Client: Which surface of acyl carrier protein does this nanobody cover?

Target: MDKDEVFNKIADLVADQFDVDRSKITGDLNFKNDLDADSIDFVEFVLDMEDTFNAEISDEDAEKLNTINEAVDFVMAHQK

Starting nanobody: QVQLVETGGGLVQPGGSLRLSCAASGFRMFFRFMGWARQVPGKGLEWVSYIDSFNDATYQDSVKGRFTISRDNAKSTVYLQMNSLKPEDTAVYYCATIMPRRRLPSITISWGQGTQVTVSS

Co-folded model of the target and the binder:
Amino acid sequence: MDKDEVFNKIADLVADQFDVDRSKITGDLNFKNDLDADSIDFVEFVLDMEDTFNAEISDEDAEKLNTINEAVDFVMAHQK
Amino acid sequence: QVQLVETGGGLVQPGGSLRLSCAASGFRMFFRFMGWARQVPGKGLEWVSYIDSFNDATYQDSVKGRFTISRDNAKSTVYLQMNSLKPEDTAVYYCATIMPRRRLPSITISWGQGTQVTVSS
């Protein structure tokens, strides 16, 4: 998957999980600060990412995912 | 398989301190709330404290300011620092892991074997 394709899939997950207008989603949005994610919301999003991209996200990597771009970068670096 | 093993209990005088540890295995700590509950003699099981995936802690009123929960995900360990202990803190303390779910009221809690804390002069 190329970077635009990964972004679009992540943005779709974000719009669904956080009930946000898909057209307003940009890569620099912060899950906690811009999307008001609580810990349950964020965990559910990360689990949805795992299912979508068939990946396992470690504690260490999950702790580093602060923005949508960081989630995209994680997928780009770990896709097979 | 989820496993939780508590250590650090014991006998301590009023005003003393203990640090409980909970060694966790079989799951990824970031994706769980972790907590401590206690079985007080003559009472049911009661929550003491829990810590969420963002490391935000919640405490029962009777222990606020005296107890501190923390977690070290790299070591798969949860701690409960208990200061200014009182006789009413005497209980079996259980470590717990909770899979939080918002969309369904399907809460899965797994428990350790417990560790006895006795506060007595």

Consultant: A mostly helical patch, where the target's Ile40, Phe42, Val43, Val46 and Leu47 lie among acidic residues. All structures and binding outcomes here are computed, not measured. Numbering is sequential along each chain, not an antibody scheme.

Client: Each round modifies the incumbent, the best binder so far. Its Phe31, in CDR1, rests on the target's Val43, Val46 and Leu47; Ser53, in CDR2, grazes target Ser39 and Val43. Weaker or stronger in prediction: the binder with Phe31→Met and Ser53→Arg?

Consultant: Much weaker, with no reliable pose. Losing the ring or crowding position 53 could each be responsible.

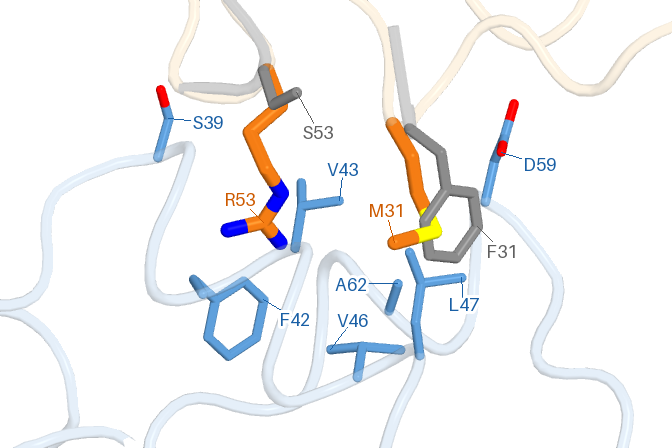
Phe31→Met and Ser53→Arg overlaid on the earlier pose near Ser39, Val43 and Leu47, with old side chains gray, new ones orange and target residues blue. Each close-up shows one of several predicted models, with close polar atoms joined by dashes; only those that persist from model to model count as bonds in the text.

Client: Arg103, in CDR3, hydrogen-bonds to target Gln17. How does Phe31→Asp with Arg103→Tyr look for predicted binding?

Consultant: Very poor; binding deteriorates and placement is uncertain. A carboxylate probably suits the hydrophobic patch badly, though losing a positive charge may also matter.

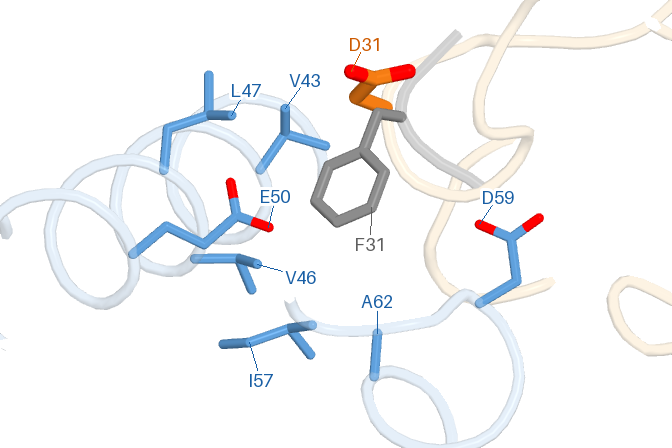
Phe31→Asp beside target Val43, Val46 and Leu47.

Client: Binder Phe30 touches target Phe42, Asp59, Ala62 and Glu63. Arg102 forms salt bridges with target Asp38 and Asp41, and contacts Ile40 and Glu44. Is the Phe30→His, Arg102→Thr variant predicted to bind more tightly than the incumbent?

Consultant: No, far less tightly, without a dependable pose. Histidine is more polar than phenylalanine and threonine cannot form salt bridges; either could hurt.

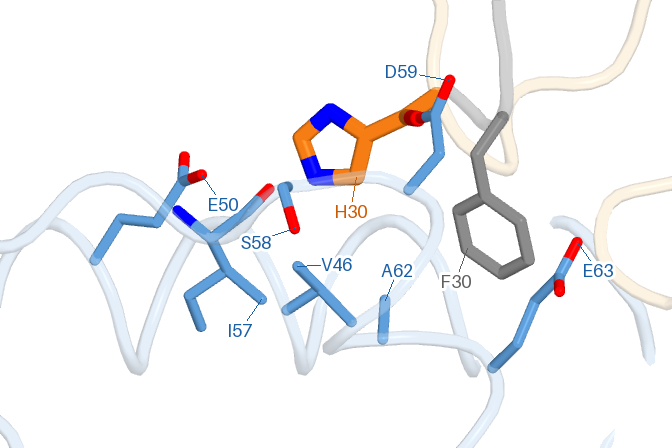
Phe30→His near target Asp59, Ala62 and Glu63.

Client: Binder Met29 makes a backbone hydrogen bond to target Asp59. Characterise the computed outcome of Met29→Asn with Phe31→Tyr.

Consultant: Severely impaired binding, with no clear docking. Tyrosine's hydroxyl may fit poorly among hydrophobic residues, but its effect cannot be separated from asparagine's.

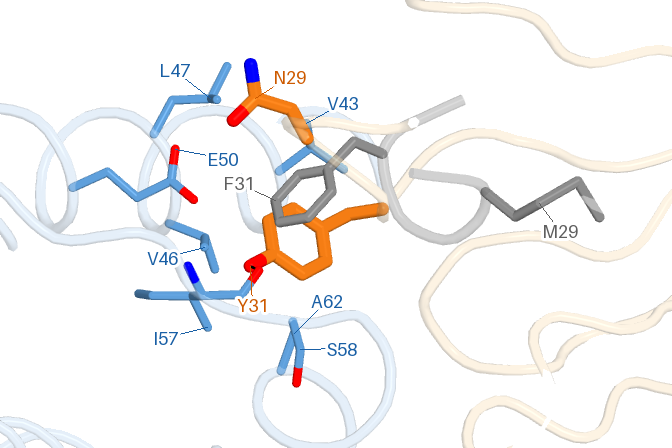
Phe31→Tyr and Met29→Asn near target Val46, Leu47 and Ile57.

Client: Binder Phe54 lies against target Lys32, Asp38, Ser39 and Phe42. Weaker or stronger: Phe54→Asn with Arg102→Tyr?

Consultant: Far weaker in prediction, and the pose is unresolved. Giving up both a broad ring contact and the charge facing two target aspartates is a plausible cause.

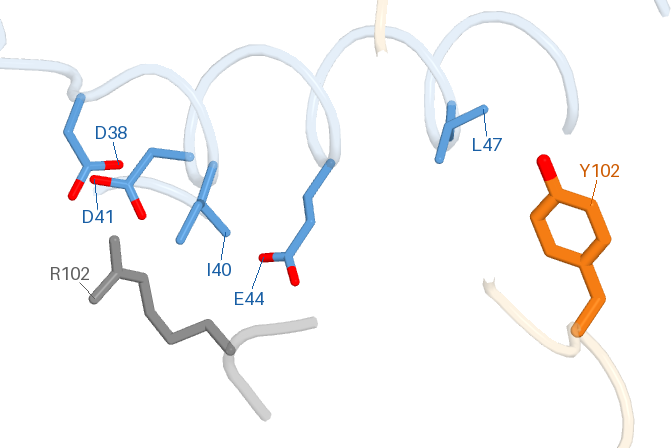
Arg102→Tyr overlaid on the earlier pose near target Asp38, Ile40 and Asp41.

Client: Binder Arg101 only brushes target Glu44. How does Arg101→Lys look alongside Phe54→Asn?

Consultant: Poor; predicted binding drops sharply, leaving no trustworthy pose. Lysine keeps the charge, so I suspect the lost ring, though neither substitution is isolated.

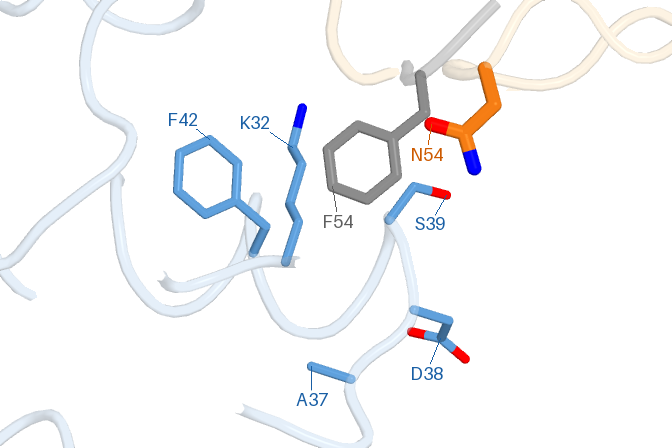
Phe54→Asn near target Lys32, Asp38, Ser39 and Phe42.

Client: Back to the ring on target Val43, Val46 and Leu47. Does Phe31→Leu alone bind more tightly?

Consultant: No, much less tightly by prediction, with no settled placement. Hydrophobicity alone seems insufficient; the patch probably wants phenylalanine's flat, nonpolar shape.

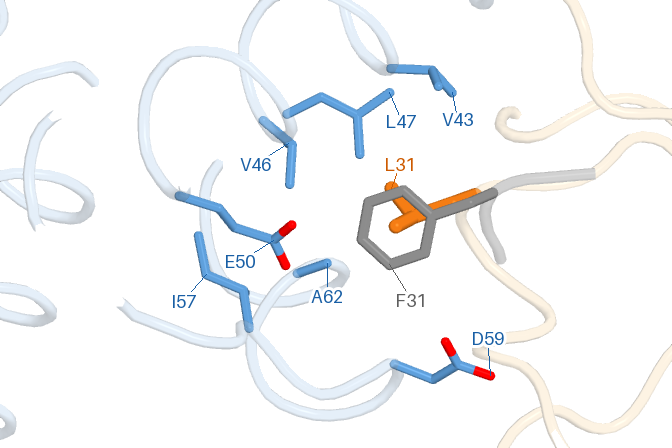
Phe31→Leu beside target Val43, Val46 and Leu47.

Client: Binder Phe33 touches target Ile40, and Asp52 hydrogen-bonds to target Ser39. Characterise Phe33→Gly with Asp52→Glu.

Consultant: Impaired predicted binding, and an uncertain pose. Glycine may leave Ile40 uncovered, or the longer glutamate may overshoot Ser39.

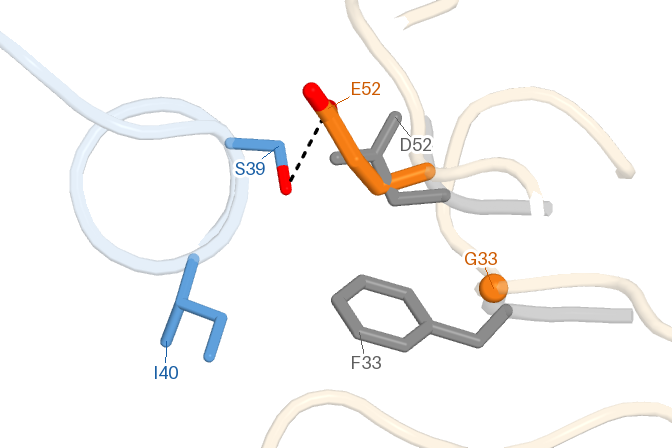
Asp52→Glu and Phe33→Gly beside target Ser39 and Ile40.

Client: Weaker or stronger: Ser53→Pro, at the binder's light contact with target Ser39 and Val43?

Consultant: Neither; predicted binding is about level, so the incumbent stays. Proline sits more snugly against both residues. Its compact ring apparently fits without adding much.

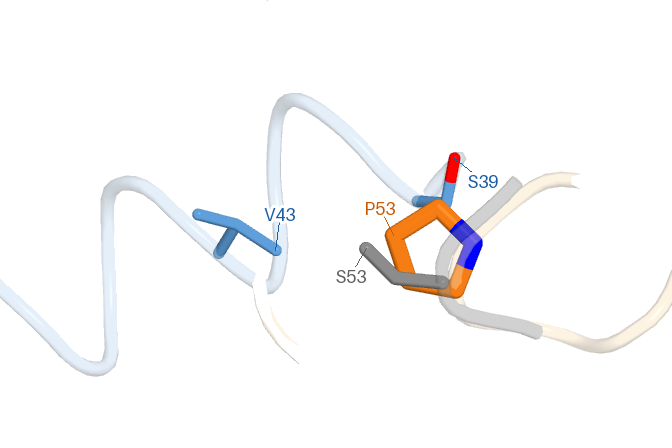
Ser53→Pro beside target Ser39 and Val43.

Client: Binder Pro100 touches target Ile40, and Arg103 bonds to target Gln17. How does Pro100→Ile with Arg103→Lys look?

Consultant: Very promising: predicted binding improves greatly, and this becomes the incumbent. Ile100 keeps the Ile40 contact, while Lys103 forms a salt bridge with target Asp48. Better hydrophobic fit, better charge pairing or both could explain it.

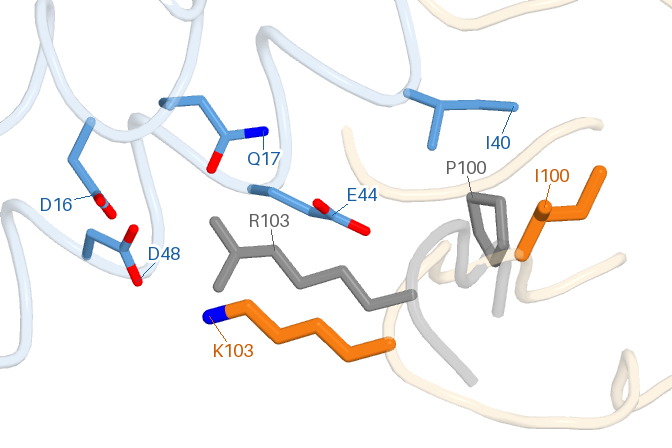
Arg103→Lys and Pro100→Ile near target Gln17, Ile40 and Asp48.

Client: Binder Phe30 and Phe31 together cover target Phe42, Val43, Val46, Leu47 and Ala62. Does Phe30→Leu with Phe31→Ala bind more tightly than the new incumbent?

Consultant: No, it is modelled as far looser, with no credible pose. The smaller side chains probably leave that hydrophobic surface poorly covered.

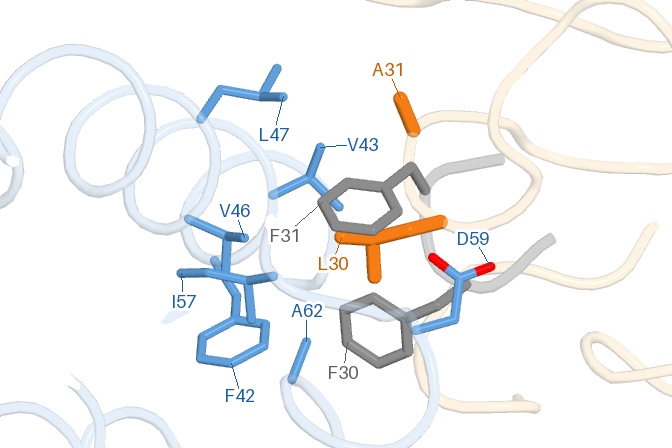
Phe30→Leu and Phe31→Ala near target Phe42, Val43 and Leu47.

Client: Binder Ser53 skims target Ser39 and Val43, while Ser106 has no lasting target contact. Characterise Ser53→Asn with Ser106→Thr.

Consultant: Greatly impaired binding, as predicted here. Asn53 presses against Ser39 and hydrogen-bonds to it, and Thr106 makes no stable contact. These contacts do not explain the loss.

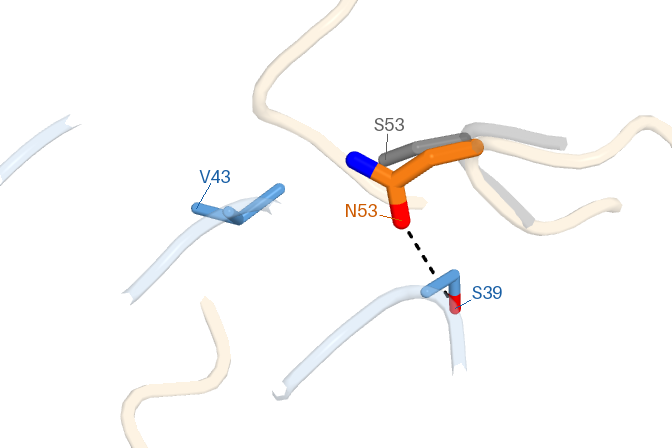
Ser53→Asn beside target Ser39 and Val43.

Client: Binder Arg32, in CDR1, makes no persistent target contact. Weaker or stronger: Arg32→His?

Consultant: Stronger in prediction, so it is carried forward. His32 has no persistent contact either, but neighbouring Phe31 now reaches target Ala62. The substitution may act indirectly, by adjusting the loop.

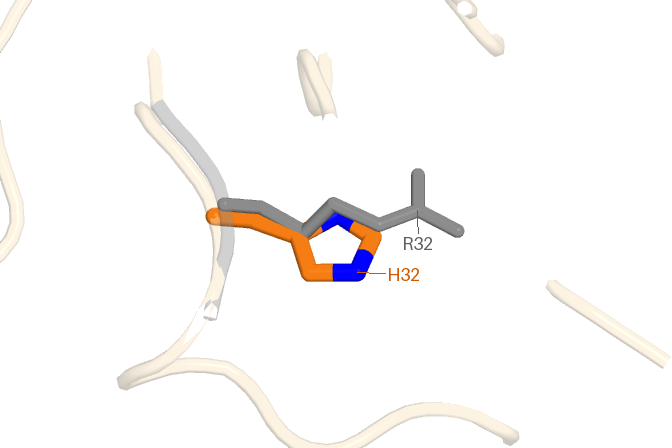
Arg32→His, with no target residue close enough to be drawn.

Client: How does Phe30→Leu look alone, replacing the ring against target Phe42, Asp59, Ala62 and Glu63?

Consultant: Poor; predicted binding deteriorates badly. Leu30 keeps only its Asp59 contacts, including the backbone hydrogen bond, and binder Phe31 loses Ala62. A new salt bridge from binder Arg28 to Asp59 does not compensate. The phenyl ring seems needed to span this site.

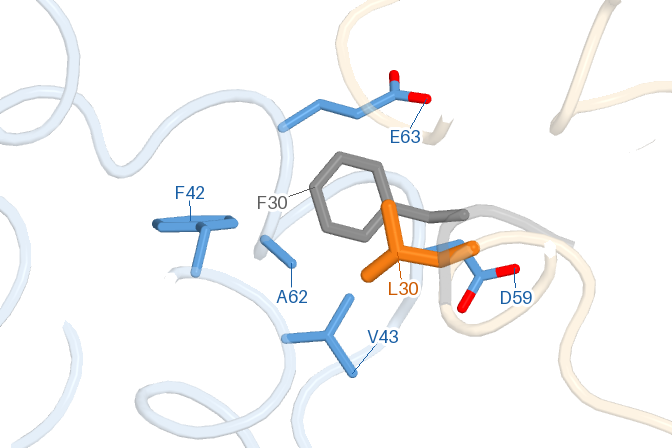
Phe30→Leu near target Phe42, Asp59, Ala62 and Glu63.

Client: Binder Met29 holds target Asp59 through its backbone. Does Met29→Asp bind more tightly?

Consultant: No, expected binding is far weaker, with no secure pose. Losing methionine may unsettle the loop, and a negative charge near Asp59 could add repulsion.

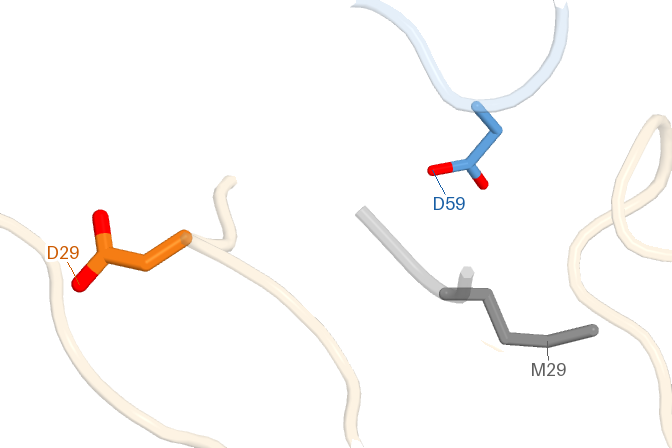
Met29→Asp overlaid on the earlier pose beside target Asp59.

Client: Binder Phe33 meets target Ile40, and Phe54 meets target Lys32, Asp38, Ser39 and Phe42. Characterise Phe33→Trp with Phe54→His.

Consultant: Impaired predicted binding. Trp33 keeps Ile40 and adds a hydrogen bond to Ser39, but His54 retains only Asp38 and Ser39, and binder Asp56 loses its salt bridge to Lys32. Those losses may outweigh the gain, though the substitutions are not separated.

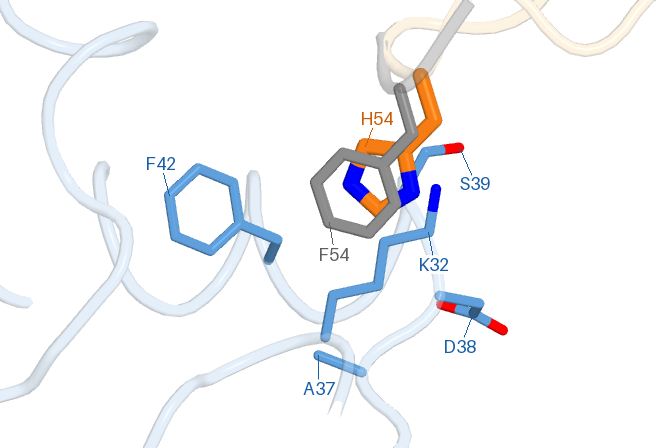
Phe54→His near target Lys32, Asp38, Ser39 and Phe42.

Client: Which design is best overall?

Consultant: The one carrying Arg32→His, Pro100→Ile and Arg103→Lys. It has a confidently modelled interface and is predicted to bind far better than the start.

Final nanobody: QVQLVETGGGLVQPGGSLRLSCAASGFRMFFHFMGWARQVPGKGLEWVSYIDSFNDATYQDSVKGRFTISRDNAKSTVYLQMNSLKPEDTAVYYCATIMIRRKLPSITISWGQGTQVTVSS

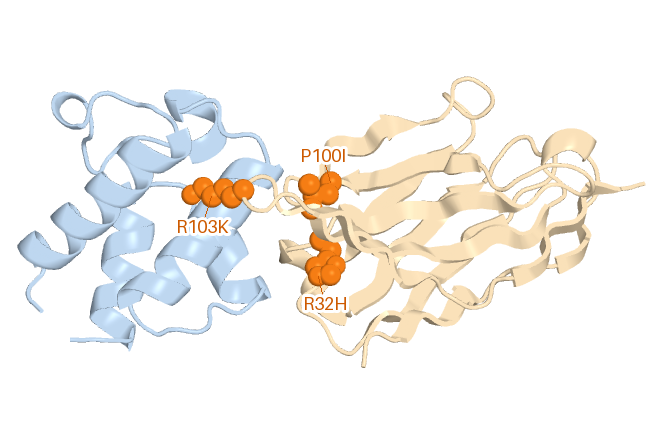
The final complex, target pale blue and binder pale orange, with side chains that differ from the start as orange spheres.

Client: What does this target want from a binder?

Consultant: The predictions favor phenylalanine at binder positions 30 and 31, covering the hydrophobic patch; leucine at either is costly. Paired substitutions suggest, less firmly, keeping Phe54 against target Lys32 and Phe42, Phe33 on Ile40 and Asp52 at Ser39.

For the acidic rim, the favored design supplies positive side chains: binder Arg28 for target Glu50, Arg101 for Glu44, Arg102 for Asp38 and Asp41, and Lys103 for Asp48. Lys103 is favored jointly with hydrophobic Ile100, and His32 appears to help indirectly. Position 53 accepts compact serine or proline.

The predictions argue against an acid at position 29, replacing the interface phenylalanines, or trusting an extra hydrogen bond to improve a design by itself.